Researcher: The target is a bacteriophage ArnR1-like winged helix-turn-helix domain-containing protein, possibly just one domain of it.

Target sequence: MNTIDRKFQIKLLKEMLKVYPHEYVNYPTSSTPISRELLSNLEDLVSRGFIEIRTHEGDEGRIDAIMTNITEEGRKFLATLSD

The binder is an antibody Fv, with heavy (HC) and light (LC) chains each numbered sequentially.

Starting design: VH: EVQLQQSGPELVKPGASVKISCKTSGYNFNKYFMYWVKQSLGKSLEWIGGNFPLLGTTTYKQFFKGKATLTVDKSSSTAYMELRSLTSEDSAVYYCARYGTAPYTVIDFWGQGTSVTVSS VL: DIVMTQSQKFMSTSVGDRVSVTCKSSQNIENYLAWYQQKPGQSPKALIYSATNRYSGVPDHFTGSGSGTDFTLTISNVQSADLAEYFCQQLDDRPVTFGGGTKLEIK

Backbone model:
């Protein structure tokens, strides 16, 4: 079951803003794997036009990094939330 | 030039399955959502679901879970929809439809449509 | 699910006129609304995204307006080529939903 969590999405966008205009990178680790919940929320953020996204795939096509960049629309969204 | 070319019309009997293909060209297949939309005669458009090939994710409208299976083949830039256990209520035109990337939050390219007719 | 309502199923107009197609959502969807044109025998085509922005190549006599729950597609200086069905679509929440459509006839 895919769970869209707006609070989690806001956290993700804020992390991306901290490194703007550079890409934010998600690497899977044993303690922070790329989860279905992360993918579902990133997918939703892409569909809203709030982020741009690309991936790096390993030899077997498995995602081993996700790079995101917050868009102007994503930054406007965060600004409407102030406080 | 962006093109979404769907497989041809299907005339099938109740209980059968069909698999509709949507071959794409002219853009990076992986970076865009591929949606599927049903258009029944005299009814509104219905979103069935979609794939996001870049992330390997699939989403379905609840009503279509169990009816439709949405898959992609990244190597051939082709999306597929399989409809199972067909009834007359499945008779419609089905579109594959590319959902844009930022800032274009709209379905910006549509396939030509595939007519599915379920004869009783 | 978010219900999108286009209260007029048919509208008739004349070349050169101004016509407005309306769309209402069952809840606030901010500006997450698109408009499509479907000519007879053709696939839909994008007209408007984000409620007010024309998609690339769309003539400027198509104008989108509104936010929240009430949205309008205005076609100024209607042309014979504007004979089509017009659909709104919300993109605020899944499942993605469409309005029932408005068929525009040209006298």
């Amino acid at each position: 079951m895919n769970t869209i969590d707006r609070k989690f999405q806001i956290k993700l966008l804020k992390e991306m803003l901290k490194v703007y205009p550079h890409e934010y990178v998600n690497y899977p680790t044993s303690s922070t794997p790329i989860s279905r919940e992360l993918l579902s929320n990133l997918e939703d953020l892409v569909s809203r036009g709030f982020i741009e996204i690309r991936t790096h795939e390993g030899d077997e096509g498995r995602i081993d990094a996700i790079m995101t960049n917050i868009t102007e629309e994503g930054r406007k969204f965060l600004a409407t939330l102030s406080d | 030039e962006v093109q979404l070319q769907q497989s041809g019309p299907e005339l099938v009997k109740p209980g059968a399955s069909v698999k509709i293909s949507c071959k794409t060209s002219g853009y990076n297949f992986n970076k865009y959502f591929m949606y599927w939309v049903k258009q029944s005669l005299g009814k509104s458009l219905e979103w069935i679901g979609g794939n996001f090939p870049l992330l390997g994710t699939t989403t379905y409208k609840q009503f279509f879970k169990g009816k439709a299976t949405l898959t992609v083949d990244k190597s051939s830039s082709t999306a597929y929809m399989e409809l199972r256990s067909l009834t007359s209520e499945d008779s419609a035109v089905y579109y594959c439809a590319r959902y844009g990337t930022a800032p274009y939050t709209v379905i910006d390219f549509w396939g030509q449509g595939t007519s599915v007719t379920v004869s009783s | 699910d978010i219900v999108m309502t286009q209260s007029q199923k048919f509208m008739s107009t004349s070349v050169g006129d101004r016509v407005s197609v309306t769309c209402k959502s069952s809840q606030n969807i901010e500006n997450y609304l698109a408009w499509y044109q479907q000519k007879p025998g053709q696939s839909p085509k994008a007209l408007i995204y984000s409620a007010t922005n024309r998609y690339s190549g769309v003539p400027d006599h198509f104008t989108g307006s509104g936010s929240g729950t009430d949205f309008t597609l205005t076609i100024s200086n209607v042309q014979s080529a504007d004979l089509a069905e017009y659909f709104c679509q919300q993109l605020d929440d899944r499942p993605v939903t469409f309005g029932g459509g408005t068929k525009l006839e040209i006298k």

How does it sit?

Modeller: Every structure and effect on binding here is computed, not measured. The Fv covers the target helix bearing L39, E43, V46, S47 and R48, plus the following loop and strand. HC F33, F52, L54 and L55 form a hydrophobic patch running from that helix to target I53, R54 and T55. Target E43 takes hydrogen bonds from HC T57 and T59 and a salt bridge from LC R94. CDR-H3 meets target S47 to G49, while LC D92 pairs with target R48.

Researcher: Is HC F33Y predicted to bind more tightly than the starting design?

Modeller: No, predicted binding is weaker. The CDR-H1 phenylalanine lies against target E43, V46 and S47. Tyrosine adds a hydrogen bond to the E43 backbone but loses V46, so fitting the hydroxyl may displace the ring. The starting design remains the current lead.

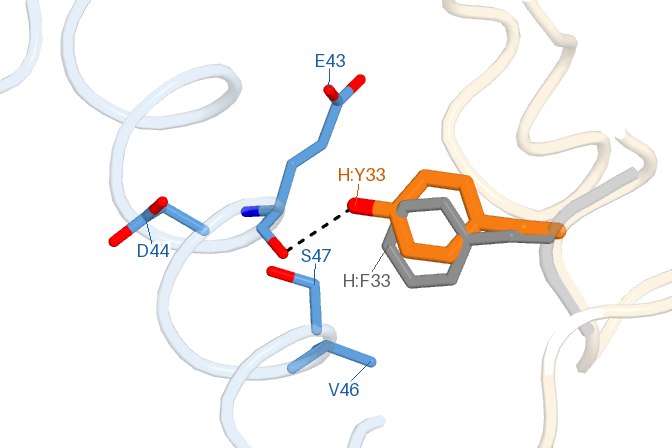
HC F33Y beside target E43, V46 and S47, with the old side chain gray, the new one orange and target residues blue. Dashes in these pictures mark polar contacts in a single prediction; some don't hold up in repeat predictions, and the text doesn't count them.

Researcher: Does LC R94F leave predicted binding unchanged?

Modeller: No, it goes down. The CDR-L3 arginine forms a salt bridge with target E43, whereas phenylalanine finds no lasting contact. HC T59 also loses its bond to E43. LC Y32 gains contact with target R48, but that apparently cannot replace the charge pairing.

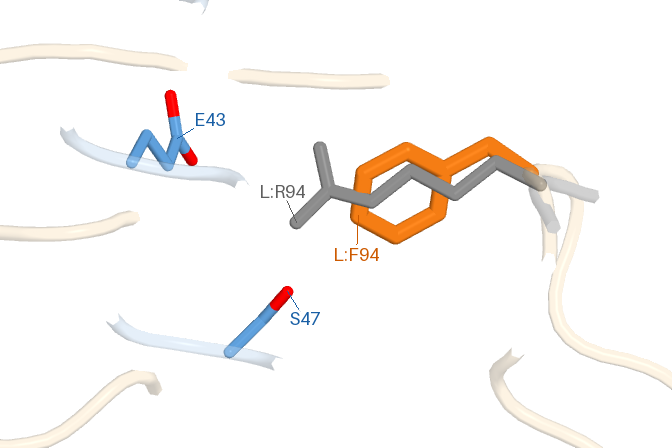
LC R94F with target E43 and S47.

Researcher: Where does HC Y35T stand relative to the current lead?

Modeller: Far behind in predicted binding. This CDR-H1 tyrosine only grazes target S47, and threonine falls short of it. Yet HC F33 loses target V46, and HC Y99 loses its hydrogen bond to the S47 backbone. The ring probably props up its neighbours.

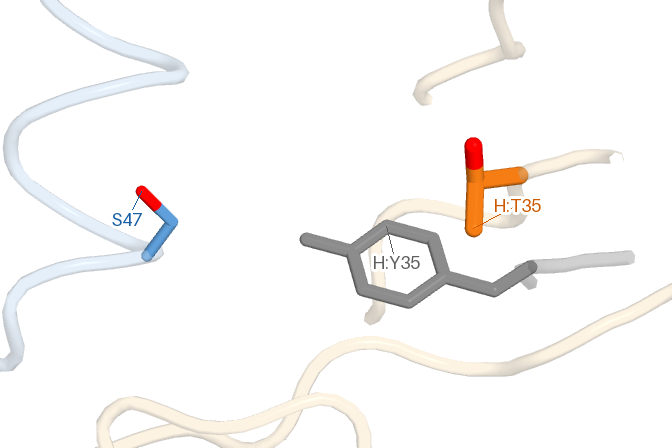
HC Y35T with target S47.

Researcher: Does HC F33S+L54T make it bind better?

Modeller: No, modelled binding stays about the same, so neither swap is kept. HC S33 merely brushes target E43, and HC T54, in CDR-H2, retains target R54 but loses I53 and T55. HC T59 drops its E43 bond, while LC Y32 reaches target R48. The contacts don't explain why these losses cost so little.

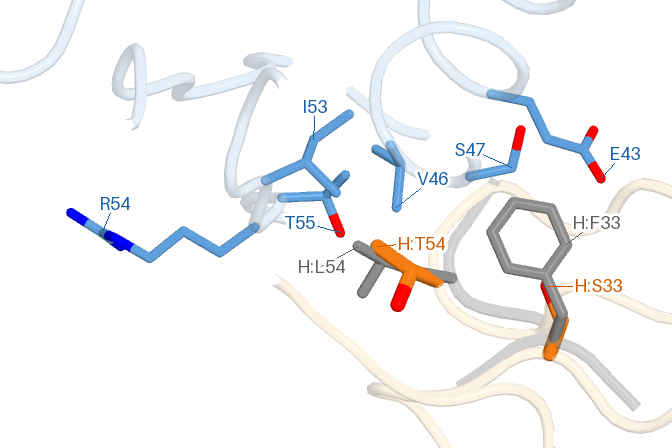
HC F33S+L54T with target E43, V46, S47, I53, R54 and T55.

Researcher: After HC L54W+L55V, how well does it bind?

Modeller: Much less well, by prediction. Tryptophan keeps leucine's contacts with target I53, R54 and T55 and adds a backbone hydrogen bond to T55. Valine holds target L39 but no longer reaches E43 or I53, and HC T59 loses its E43 bond. Shortening HC L55 may leave a gap, though the bulky tryptophan could also be responsible.

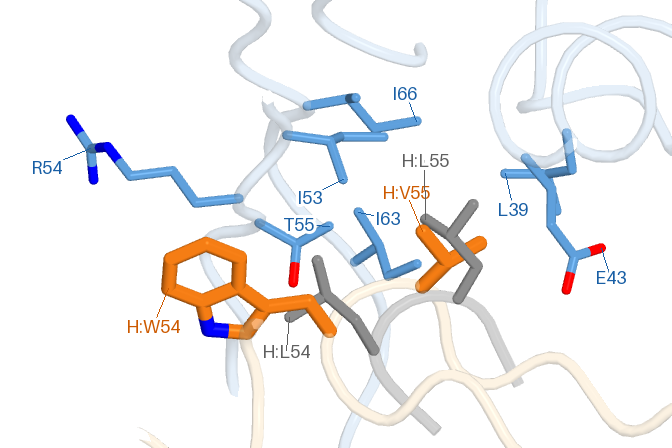
HC L54W+L55V with target L39, E43, I53, R54 and T55.

Researcher: Does HC F33L+T105V bind more tightly than the current lead?

Modeller: Yes, it is predicted to, and it becomes the current lead. HC L33 keeps target E43 and S47 but lets go of V46. In CDR-H3, the threonine rests against target R48, while valine only skims S47, R48 and G49. These lighter contacts don't explain the gain, and neither swap can be credited alone.

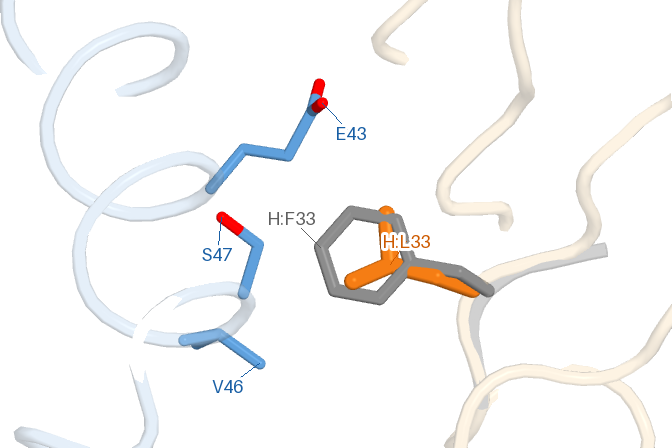
HC F33L with target E43, V46 and S47.

Researcher: Does HC T57H leave binding unchanged?

Modeller: No, computed binding drops. Like threonine, this CDR-H2 histidine touches target L39 and hydrogen bonds to E43, and it adds a bond to S40. However, HC L55 loses contact with target E43. The larger ring may crowd its neighbour, so the threonine stays.

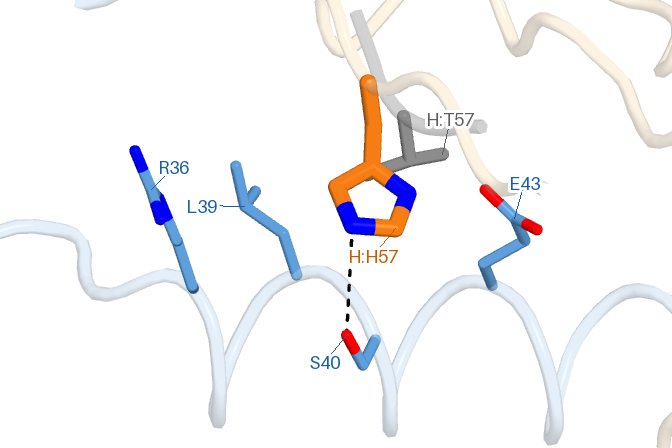
HC T57H with target L39, S40 and E43.

Researcher: Where does HC Y99H+A102S stand?

Modeller: Ahead in predicted binding, so both CDR-H3 swaps join the current lead. Histidine preserves tyrosine's contact with target S47, including the hydrogen bond to its backbone. Serine keeps alanine's contact with target G49, adds a bond to its backbone and reaches T71. HC L33 also gains target V46, and HC V105 settles against R48. A small hydroxyl plausibly suits the exposed loop backbone, but the swaps share the credit.

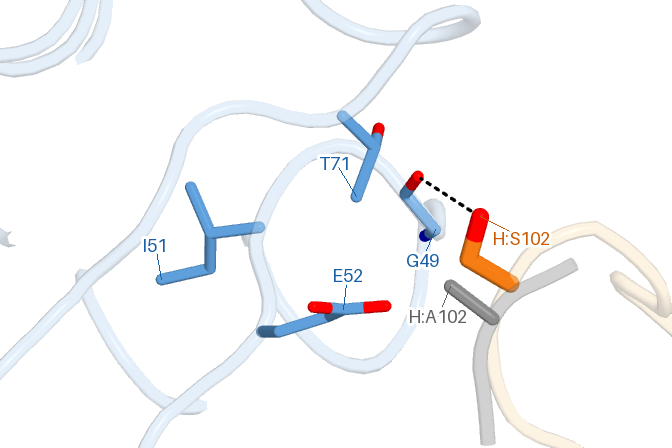
HC A102S with target G49, E52 and T71.

Researcher: Does HC H99R+S102L improve binding?

Modeller: No, predicted binding is far worse. The mutant cannot be placed reliably on the target, so its contacts are unknown. It replaces the residues that hydrogen bond to the backbone of target S47 and G49, and either longer side chain might overfill the space.

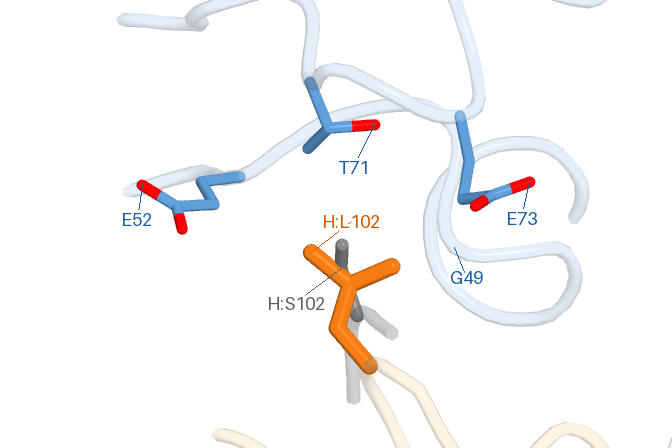
HC S102L with target G49, T71 and E73.

Researcher: How well does it bind after LC R94Y?

Modeller: Much less well than before, in the model. In the current lead, the arginine forms salt bridges with target E43 and D44. Tyrosine offers only a hydrogen bond to E43. As with phenylalanine, a neutral ring seems a poor substitute for a positive charge beside these acids.

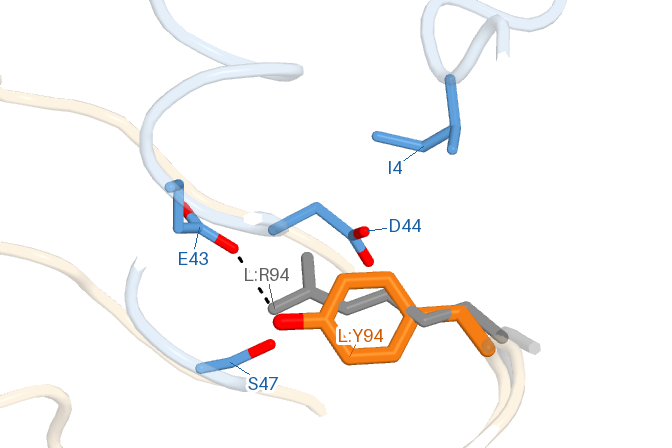
LC R94Y with target E43, D44 and S47.

Researcher: Does HC L33H+LC D92Q bind more tightly?

Modeller: No, predicted binding is essentially unchanged, and the current lead stands. Histidine keeps target E43 and V46, adds S47, and hydrogen bonds to both the side chain and backbone of E43. Meanwhile HC T57 loses its E43 bond, and LC R94 gains one to target S47. LC Q92 retains the backbone hydrogen bond to target R48, which needs no particular side chain. Gains and losses may cancel.

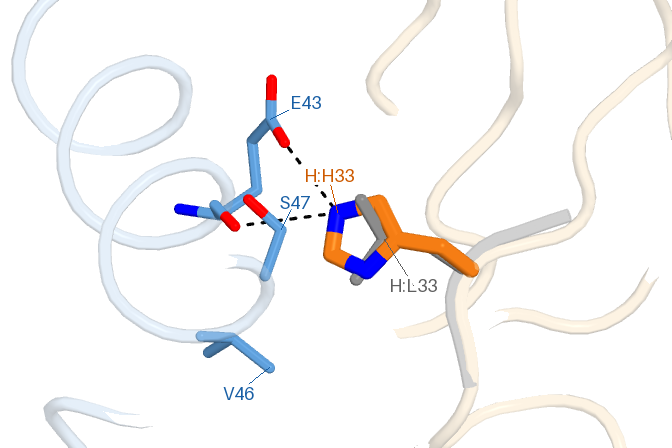
HC L33H with target E43, V46 and S47.

Researcher: Does LC V96F leave binding as it is?

Modeller: No, predicted binding rises, making this mutant the current lead. The CDR-L3 valine makes no sustained target contact, and phenylalanine just reaches target S47. Elsewhere, HC P103 gains target E73 and LC Y32 gains R48, while HC L55 loses L42. The ring may fill space between the binder's loops and adjust how they sit.

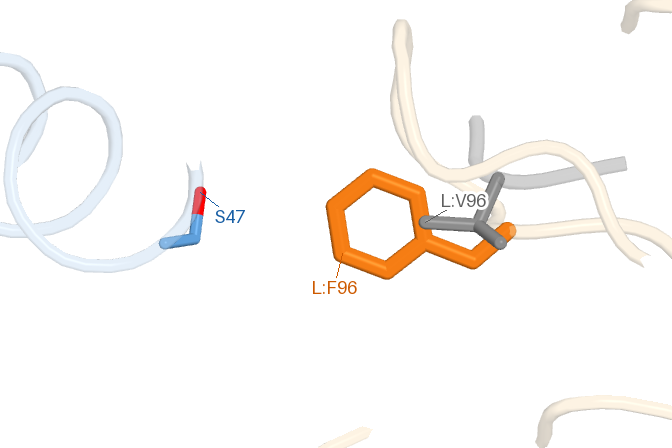
LC V96F with target S47.

Researcher: Where does HC V105Y stand against the current lead?

Modeller: Far behind, as computed. Tyrosine keeps valine's contact with target R48 and adds a hydrogen bond to the G49 backbone. But HC S102 loses both its bond and its contact with G49, and HC L33 loses target V46. The large ring seems to push other residues out of place.

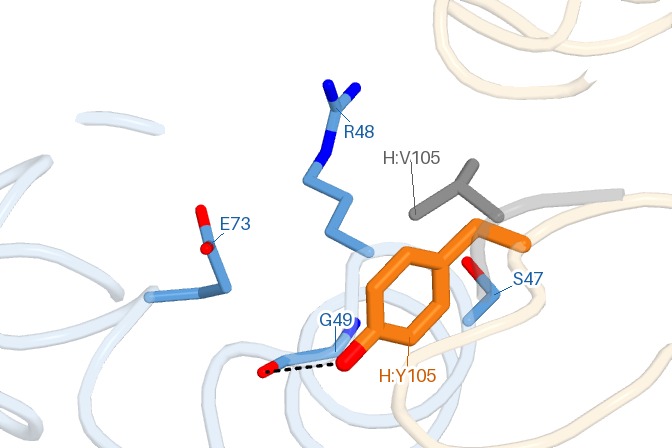
HC V105Y with target S47, R48 and G49.

Researcher: Does HC F52P make it bind better?

Modeller: No, it is expected to bind worse. The CDR-H2 phenylalanine spans target E43, V46 and I53, whereas proline reaches only E43. HC L55 and LC R94 gain close contact with E43, but hydrophobic V46 and I53 lose the ring's cover. Proline may also strain the loop.

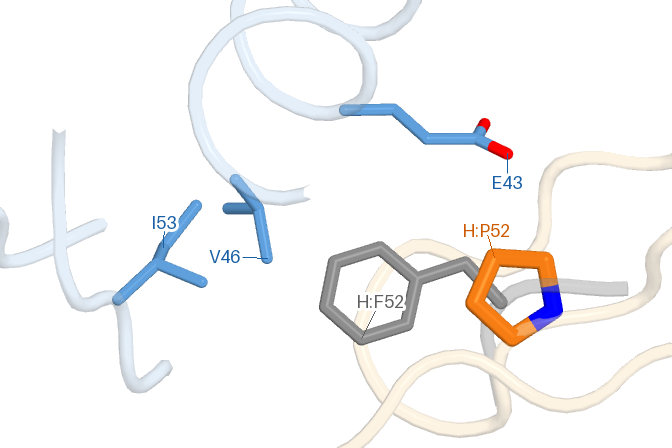
HC F52P with target E43, V46 and I53.

Researcher: And after HC Y35E+S102D, how well does it bind?

Modeller: Far less well, by prediction. Glutamate loses tyrosine's light touch on target S47. Aspartate stays against target G49 and T71, but lacks serine's hydroxyl and loses the bond to the G49 backbone. HC P103 also leaves target E73. Losing the supporting ring or bringing negative charge near E73 could each contribute.

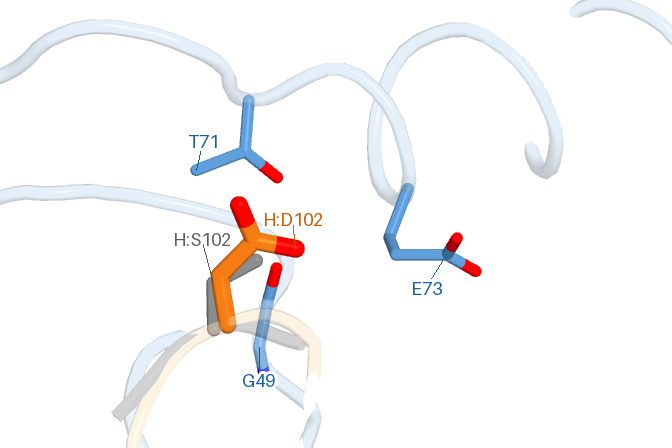
HC S102D with target G49, T71 and E73.

Researcher: Does HC L54E bind more tightly than the current lead?

Modeller: No, modelled binding is essentially unchanged, so leucine stays. Glutamate keeps target I53 and R54 and trades leucine's nonpolar contact with T55 for hydrogen bonds. HC K31 gains a bond to the target I53 backbone, while HC F52 loses I53. The new bonds may only repay that loss and the cost of drawing glutamate out of water.

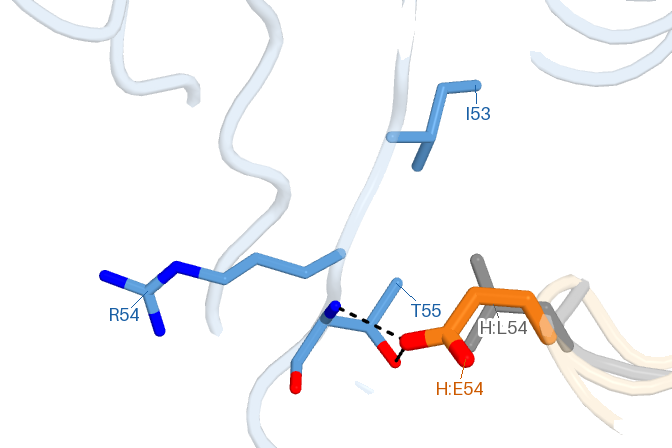
HC L54E with target I53, R54 and T55.

Researcher: Which design is best overall?

Modeller: The one carrying HC F33L+Y99H+A102S+T105V and LC V96F. Its predicted binding is far better than the starting design's, and its interface is modelled with confidence.

Final design: VH: EVQLQQSGPELVKPGASVKISCKTSGYNFNKYLMYWVKQSLGKSLEWIGGNFPLLGTTTYKQFFKGKATLTVDKSSSTAYMELRSLTSEDSAVYYCARHGTSPYVVIDFWGQGTSVTVSS VL: DIVMTQSQKFMSTSVGDRVSVTCKSSQNIENYLAWYQQKPGQSPKALIYSATNRYSGVPDHFTGSGSGTDFTLTISNVQSADLAEYFCQQLDDRPFTFGGGTKLEIK

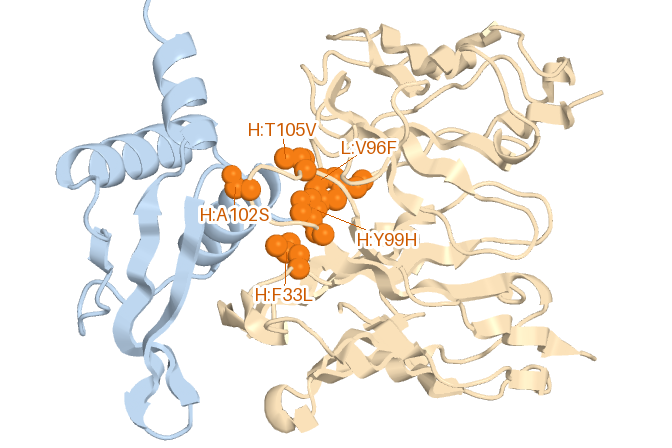
The whole final complex, with the target pale blue, the binder pale orange and side chains that differ from the start as orange spheres.

Researcher: What does this target want from a binder?

Modeller: The predictions favor a positive charge at LC 94, facing target E43 and D44, and hydrophobic cover over target L39, V46 and I53, supplied here by HC L33, F52 and L55. They favor compact hydrogen-bonding residues at HC T57, H99 and S102, serving target E43 and the backbone of S47 and G49, although H99 and S102 arrive only as a pair. Target R48 is met by HC V105, LC Y32 and LC D92, and framework HC K74 pairs with target E57.

The rings of HC Y35 and LC F96 are favored despite minimal target contact, probably as supports. HC 54 accepts leucine or glutamate, and HC 33 seems fairly tolerant, though not of tyrosine.

The predictions argue against neutral rings at LC 94, bulky rings at HC 57 or 105, proline at HC 52 and removing HC Y35. Shortening HC L55, lengthening HC H99, and leucine or aspartate at HC 102 are suspect, but appear only in combined swaps. Above all, they favor preserving neighbouring contacts over adding a hydrogen bond that disturbs them.